# Tuning a minibinder against an NAD-dependent epimerase/dehydratase domain-containing protein

Target sequence: MAHVYHSLYGIPVTGLRFFTVYGPWGRPDMAYFSFAHRIAKGLPINVYGRGTPQRDFTYIDDVVSGVVAALALGAEEELFNLGNHRTVTLSHFIAVLEQEMQLAAKKTMTDMAPGDVLATYADIEHARYRLGYEPATTIEVGLRNFVRWYRSTDFEPQFAEDGEWNRAGPTM

Starting binder, 70 residues: MSELFKKVRDFIKEVLRKFDDDDDEDLMIARFKSPIPLPFNPNGEPVELSLRAKKKGGYIELTVEVRKAR

Folding the sequences together gives this model.
Amino acid sequence: MAHVYHSLYGIPVTGLRFFTVYGPWGRPDMAYFSFAHRIAKGLPINVYGRGTPQRDFTYIDDVVSGVVAALALGAEEELFNLGNHRTVTLSHFIAVLEQEMQLAAKKTMTDMAPGDVLATYADIEHARYRLGYEPATTIEVGLRNFVRWYRSTDFEPQFAEDGEWNRAGPTM
Amino acid sequence: MSELFKKVRDFIKEVLRKFDDDDDEDLMIARFKSPIPLPFNPNGEPVELSLRAKKKGGYIELTVEVRKAR
Repeated sequence: MAHVYHSLYGIPVTGLRFFTVYGPWGRPDMAYFSFAHRIAKGLPINVYGRGTPQRDFTYIDDVVSGVVAALALGAEEELFNLGNHRTVTLSHFIAVLEQEMQLAAKKTMTDMAPGDVLATYADIEHARYRLGYEPATTIEVGLRNFVRWYRSTDFEPQFAEDGEWNRAGPTM
Repeated sequence: MSELFKKVRDFIKEVLRKFDDDDDEDLMIARFKSPIPLPFNPNGEPVELSLRAKKKGGYIELTVEVRKAR
């Protein structure tokens, strides 16, 4: 789609594909955020695929650096992956989150949802070559930054007592 | 950290926060003025970011397209 727009209409298009983006100020219903809140409240977390799925978790500042580089390049009809180039299992992700929060999660293991994929992986070589994209934030550092921010922010009014995000509340 | 970096970060955070994920896939378009001239927008015209969200097993995957706004 992107290359057709540029070729036919002269409109420059740079496509940027994100993977699982995480960090401060994210959506409260994303897994990393929801897990943090539920762990903090002693509520169970739903561990999809019994913790085996592998995901490319990409820290927000690394993604932003790639977007800025793409804007500065001004490429036409190009697509870049702005992932972290490394995957972690959901179990490892949860373990890091527990370590940073110094709390044990109550875990309910479930099977993968229909149509979900076991692994996601970003091939970032094109972005590295063309944009100088160099994601540097490990999951340990990124989750430390997120937990620090989470603890400094009054997000309690945005969640119901059962741990569900009240979408209407985040715009207070 | 540059002013452009902060603007892009704030925009992405705002777009991500505002997504309605009741659909399996959603497309949002947002526009902002760059604080510096860019190849897409040499006179400081707004840039357009089109964000596509796709639900995958309790996760949301995002794709952004960058183009000159019109």

The site combined a largely hydrophobic helical face (target I60, V64, V67, V68 and L71), a strand edge (T14 to F18) and loops carrying W25, R27 and R167. The starting binder laid its first helix against that face and paired its third strand with the edge. All structures here were computed, so every effect on binding is a prediction rather than a measurement.

Each round changed the binder and compared it with the reference, the best design so far.

## Round 1: L16→M

With L16→M, predicted binding held about steady. The helix leucine had only grazed target V21 and R27, whereas methionine lay against V21, Y22, G26 and I60. The binder shifted and lost loop contacts with target L71 and G74, perhaps cancelling the gain. The change was dropped.

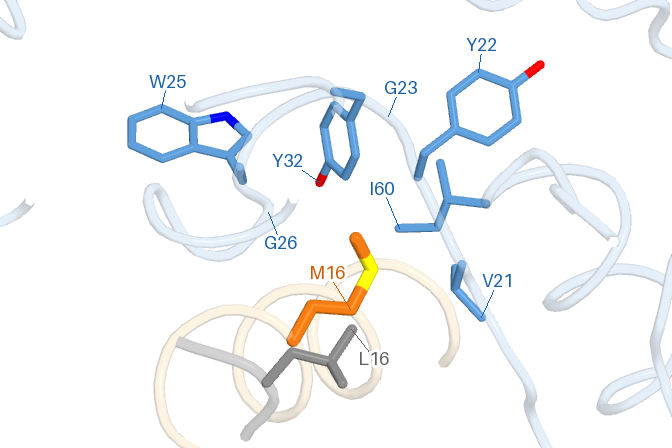
L16→M near target V21, Y22, G26 and I60, with the old side chain gray, the new one orange and target residues blue. Only one of the repeated predictions is pictured each time, with dashes for its possible hydrogen bonds; the text goes by what most predictions agree on, which may be fewer bonds.

## Round 2: F19→Y

For the F19→Y variant, modelled binding came out level with the reference, which stayed. Both loop residues hydrogen-bonded to target R27 through their backbone, an interaction that needs no hydroxyl.

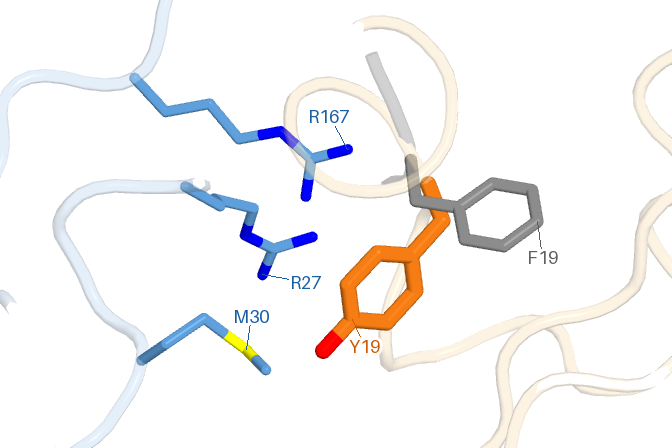
F19→Y near target R27, M30 and R167.

## Round 3: K13→R and R17→E

The takeaway for K13→R with R17→E was little change in predicted binding, and neither was kept. Binder position 13 still rested on target W25. Glutamate at 17 gave up the arginine's packing and hydrogen bond to W25, suggesting these were dispensable.

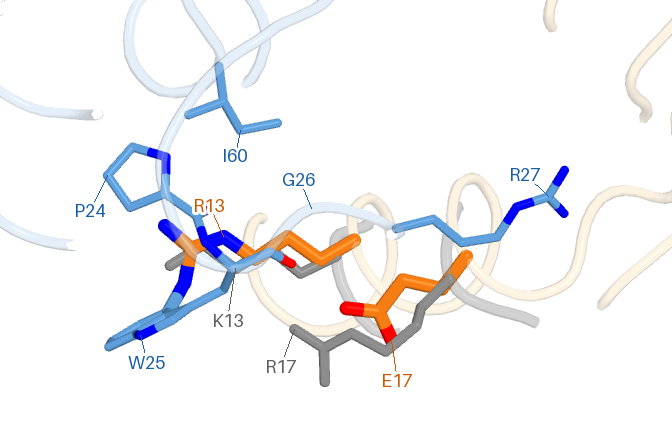
K13→R and R17→E near target W25, G26 and R27.

## Round 4: R9→P and K13→A

With R9→P and K13→A, the binder's predicted hold loosened sharply, and no reliable pose emerged. Binder R9 had formed a salt bridge with target D61, and K13 had leaned on target W25. Proline also tends to break helices, so the fold itself may have suffered.

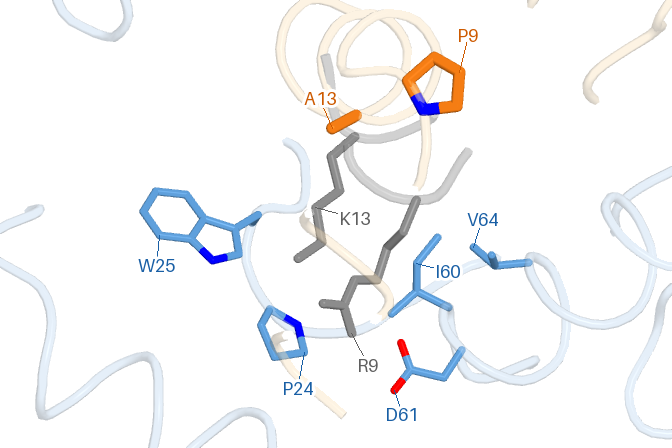
R9→P and K13→A laid onto the earlier pose, near target W25, D61 and V64.

## Round 5: D20→Q and V64→D

Given D20→Q and V64→D, weaker binding was expected. In the binder's loop, glutamine traded a salt bridge with target R167 for contact with M30. On its strand, aspartate left target L16 and F18 for L71 and the T14 backbone as the pose moved. Either the lost salt bridge or a charge beside hydrophobic residues could have been responsible.

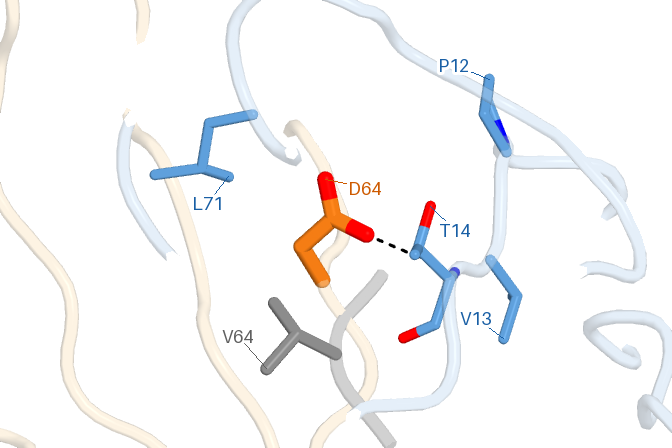
V64→D near target T14 and L71, with the old binder laid onto the new pose.

## Round 6: L4→D and R9→E

With L4→D and R9→E, predicted binding weakened, and the binder could not be placed with confidence. Its L4 had covered target V68, a poor partner for aspartate, while glutamate at 9 would probably repel target D61. The starting design remained the reference.

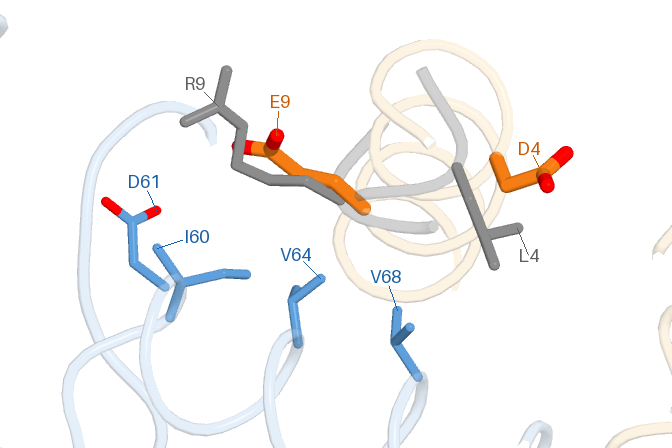
L4→D and R9→E near target D61, V64 and V68.

## Round 7: V64→T

For the V64→T variant, the computed result was a gain in binding, making it the new reference. Valine had paired its backbone with target L16. Threonine paired with T14 instead, two residues along the target strand, and touched L71.

In the shifted pose, binder I12 reached target V64 and binder L49 reached target L71, while binder F40 exchanged target L71 and G74 for A72. Threonine keeps valine's strand-friendly branching and adds polarity without charge, which may have suited this alignment.

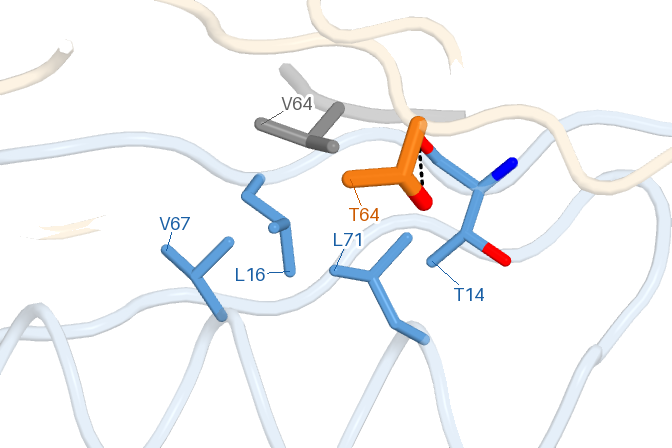
V64→T near target T14, L16 and L71, with the old binder laid onto the new pose.

## Round 8: T64→I

The verdict on T64→I was that predicted binding deteriorated, so threonine stayed. Isoleucine added a backbone bond with target V13 and contact with L16, but binder L4, I12 and F40 lost target V68, V64 and A72, respectively. The extra bulk may have improved the local fit at the helix's expense.

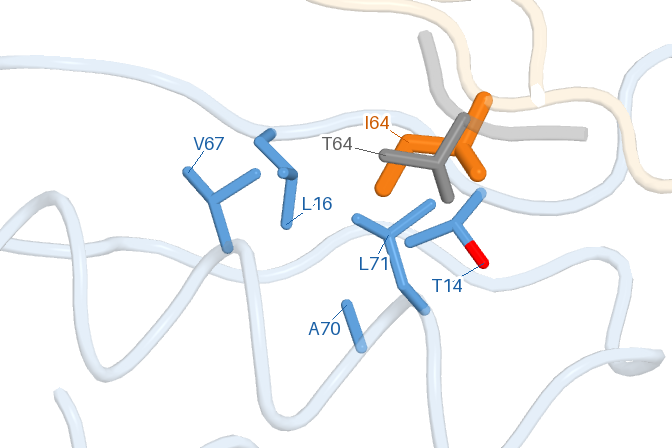
T64→I near target T14, L16 and L71.

## Round 9: V66→L

With V66→L, the modelled grip slackened, and the reference stood. The strand valine had touched target L71, and leucine also reached T14 and A70. However, the binder moved, separating its I12 from target V64 and its L51 from target L71. Such losses plausibly outweighed the new packing.

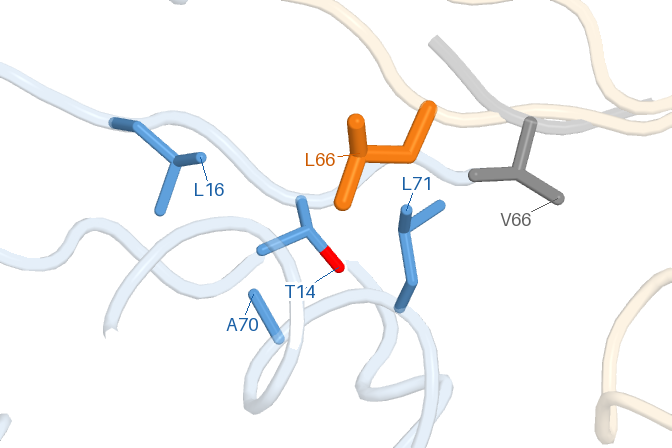
V66→L near target T14, A70 and L71, with the old binder laid onto the new pose.

## Round 10: L38→F

Given L38→F, binding was expected to be much the same. The loop leucine had merely brushed target L71, while phenylalanine settled against L71 and A72. Binder P39 and F40 both lost A72 in what looked like an even trade, and the change was left behind.

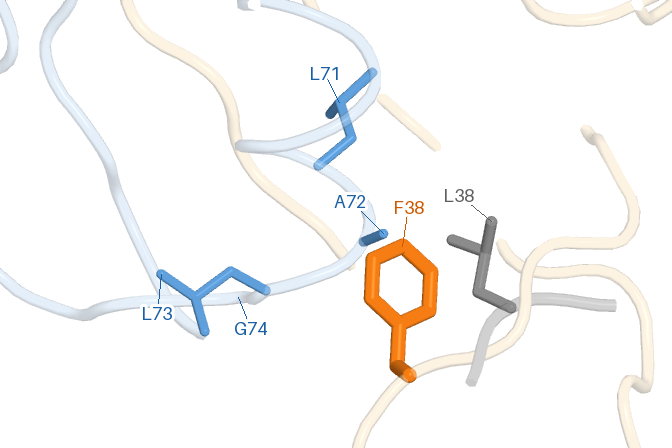
L38→F near target L71 and A72, with the old binder laid onto the new pose.

## Round 11: A30→V and T64→I

With A30→V and T64→I, predicted binding fell, and both were discarded. Binder position 30, on the first strand, made no lasting target contact either way. Isoleucine again reached target L16 while binder I12 lost target V64, echoing round 8.

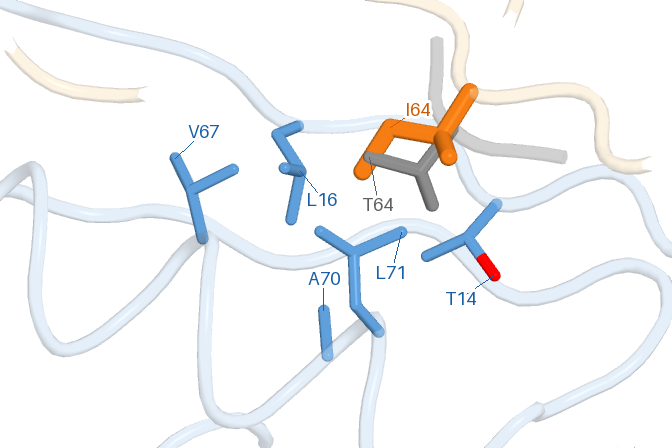
T64→I near target T14, L16 and L71.

## Round 12: L49→I and I60→V

For the variant with L49→I and I60→V, modelled binding surpassed the reference, and both changes joined T64. Binder position 49, on the second strand, still met target L71, and position 60 kept its backbone bond and packing with target F18. No new contact explained the gain, though isoleucine generally suits a strand better than leucine does.

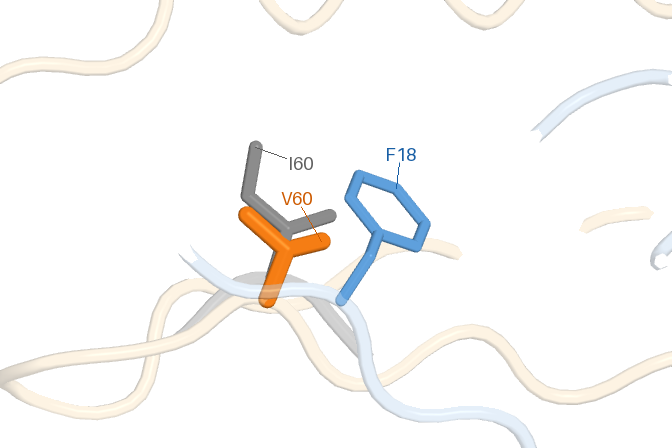
I60→V beside target F18.

## Round 13: E65→R and V66→L

The upshot of E65→R with V66→L was improved predicted binding, and both were carried forward. Glutamate and valine had hardly engaged the target in the latest reference. Arginine now lay against target V13, while leucine packed against P12 and bonded to its backbone, extending the strand pairing.

V66→L alone had hurt in round 9. The difference could reflect the arginine, the pair together or the changes adopted in between.

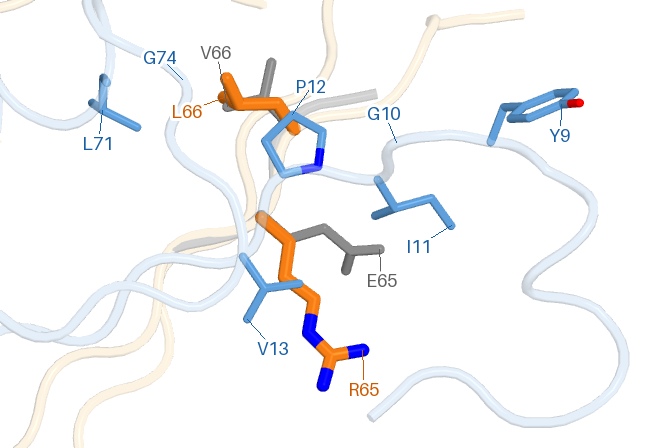
E65→R and V66→L near target I11, P12 and V13.

## Round 14: K13→E and L38→N

With K13→E and L38→N, the computed hold loosened, and neither was retained. Glutamate kept target W25 and added I60, but asparagine lost the leucine's faint touch on target L71 and A72. Binder I12 and P39 also lost target V64 and A72, and the backbone bond to target P12 disappeared, suggesting a widespread disturbance.

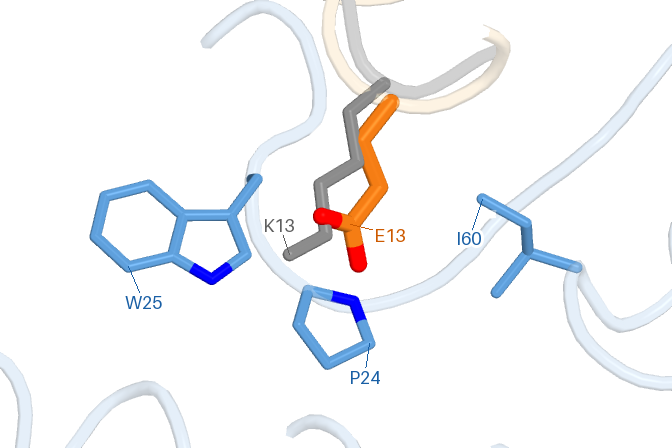
K13→E near target P24, W25 and I60.

## Round 15: A30→V and F40→L

Given A30→V and F40→L, diminished binding was expected, so the reference stayed. Binder position 30 again had no stable target contact. The loop's F40 had rested on target P12, which leucine scarcely reached. Aromatic rings pack well against proline, making this a likely cost, although A30→V was never tested alone.

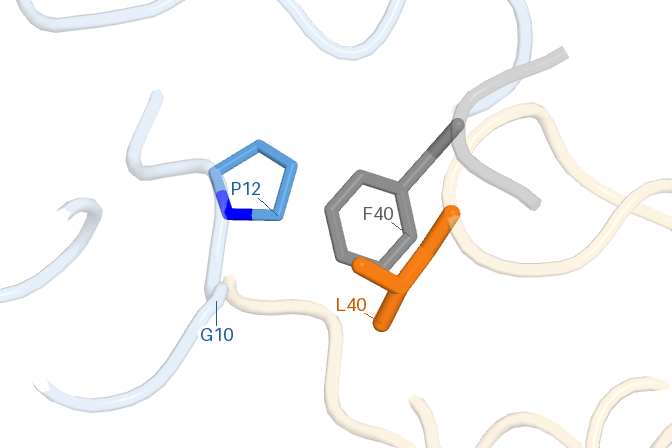
F40→L near target G10 and P12.

## Round 16: I12→Q and F19→H

With I12→Q and F19→H, predicted binding dropped steeply, leaving no dependable pose. Binder I12 had nestled among target F18, I60 and V64, whereas binder F19 only skimmed target R27. A polar amide in that hydrophobic patch was the likelier culprit, but the two discarded changes were not separated.

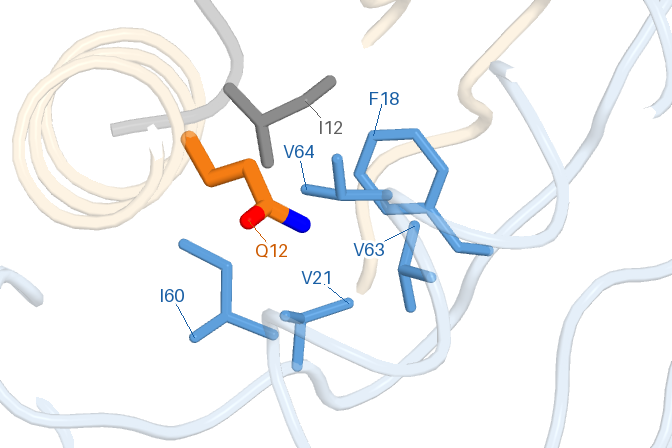
I12→Q laid onto the earlier pose, near target F18, I60 and V64.

## Round 17: P37→K and V47→L

For the variant with P37→K and V47→L, computed binding roughly matched the reference, and neither was adopted. Neither original residue had steadily touched the target. The new loop lysine only grazed target A72, and the strand leucine stayed out of contact.

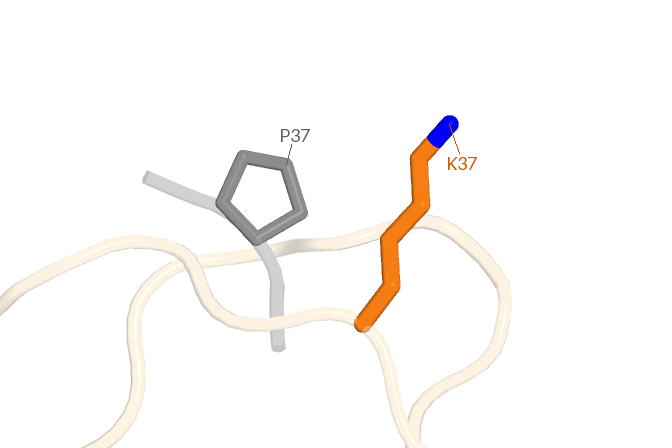
P37→K, with the old binder laid onto the new pose and no target residue close enough to draw.

## The final design

The best design came from round 13 and carried L49→I, I60→V, V64→T, E65→R and V66→L. It was predicted to bind far better than the start, with a confidently modelled interface.

Final sequence: MSELFKKVRDFIKEVLRKFDDDDDEDLMIARFKSPIPLPFNPNGEPVEISLRAKKKGGYVELTTRLRKAR

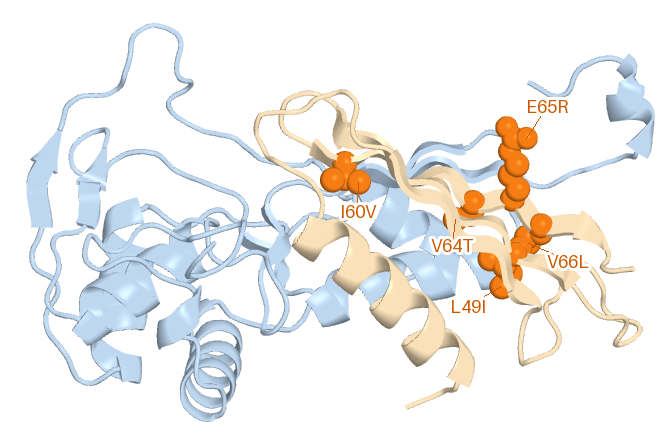
The final complex, with the target pale blue, the binder pale orange and side chains that differ from the start as orange spheres.

## What this target wants

On the binder's helix, the predictions favored hydrophobic side chains at 4, 5, 8, 12 and 16, covering the target face from I60 to L71. Binder R9 and D20 supplied salt bridges to target D61 and R167, and an aromatic residue at binder 40 appeared to suit target P12.

They also favored a long strand pairing, with binder V60, L62, T64 and L66 bonded to the backbones of target F18, L16, T14 and P12. Threonine at binder 64 was the only change to help on its own, beating both valine and isoleucine. Binder I49 with V60, and R65 with L66, were supported only as pairs.

The predictions argued against proline or acidic residues on the helix's contact face at 4 and 9, a polar residue at 12 and aspartate at 64, though each was tested alongside another change. Extra bulk also called for caution: larger strand residues fared worse whenever binder I12 lost its contact with target V64.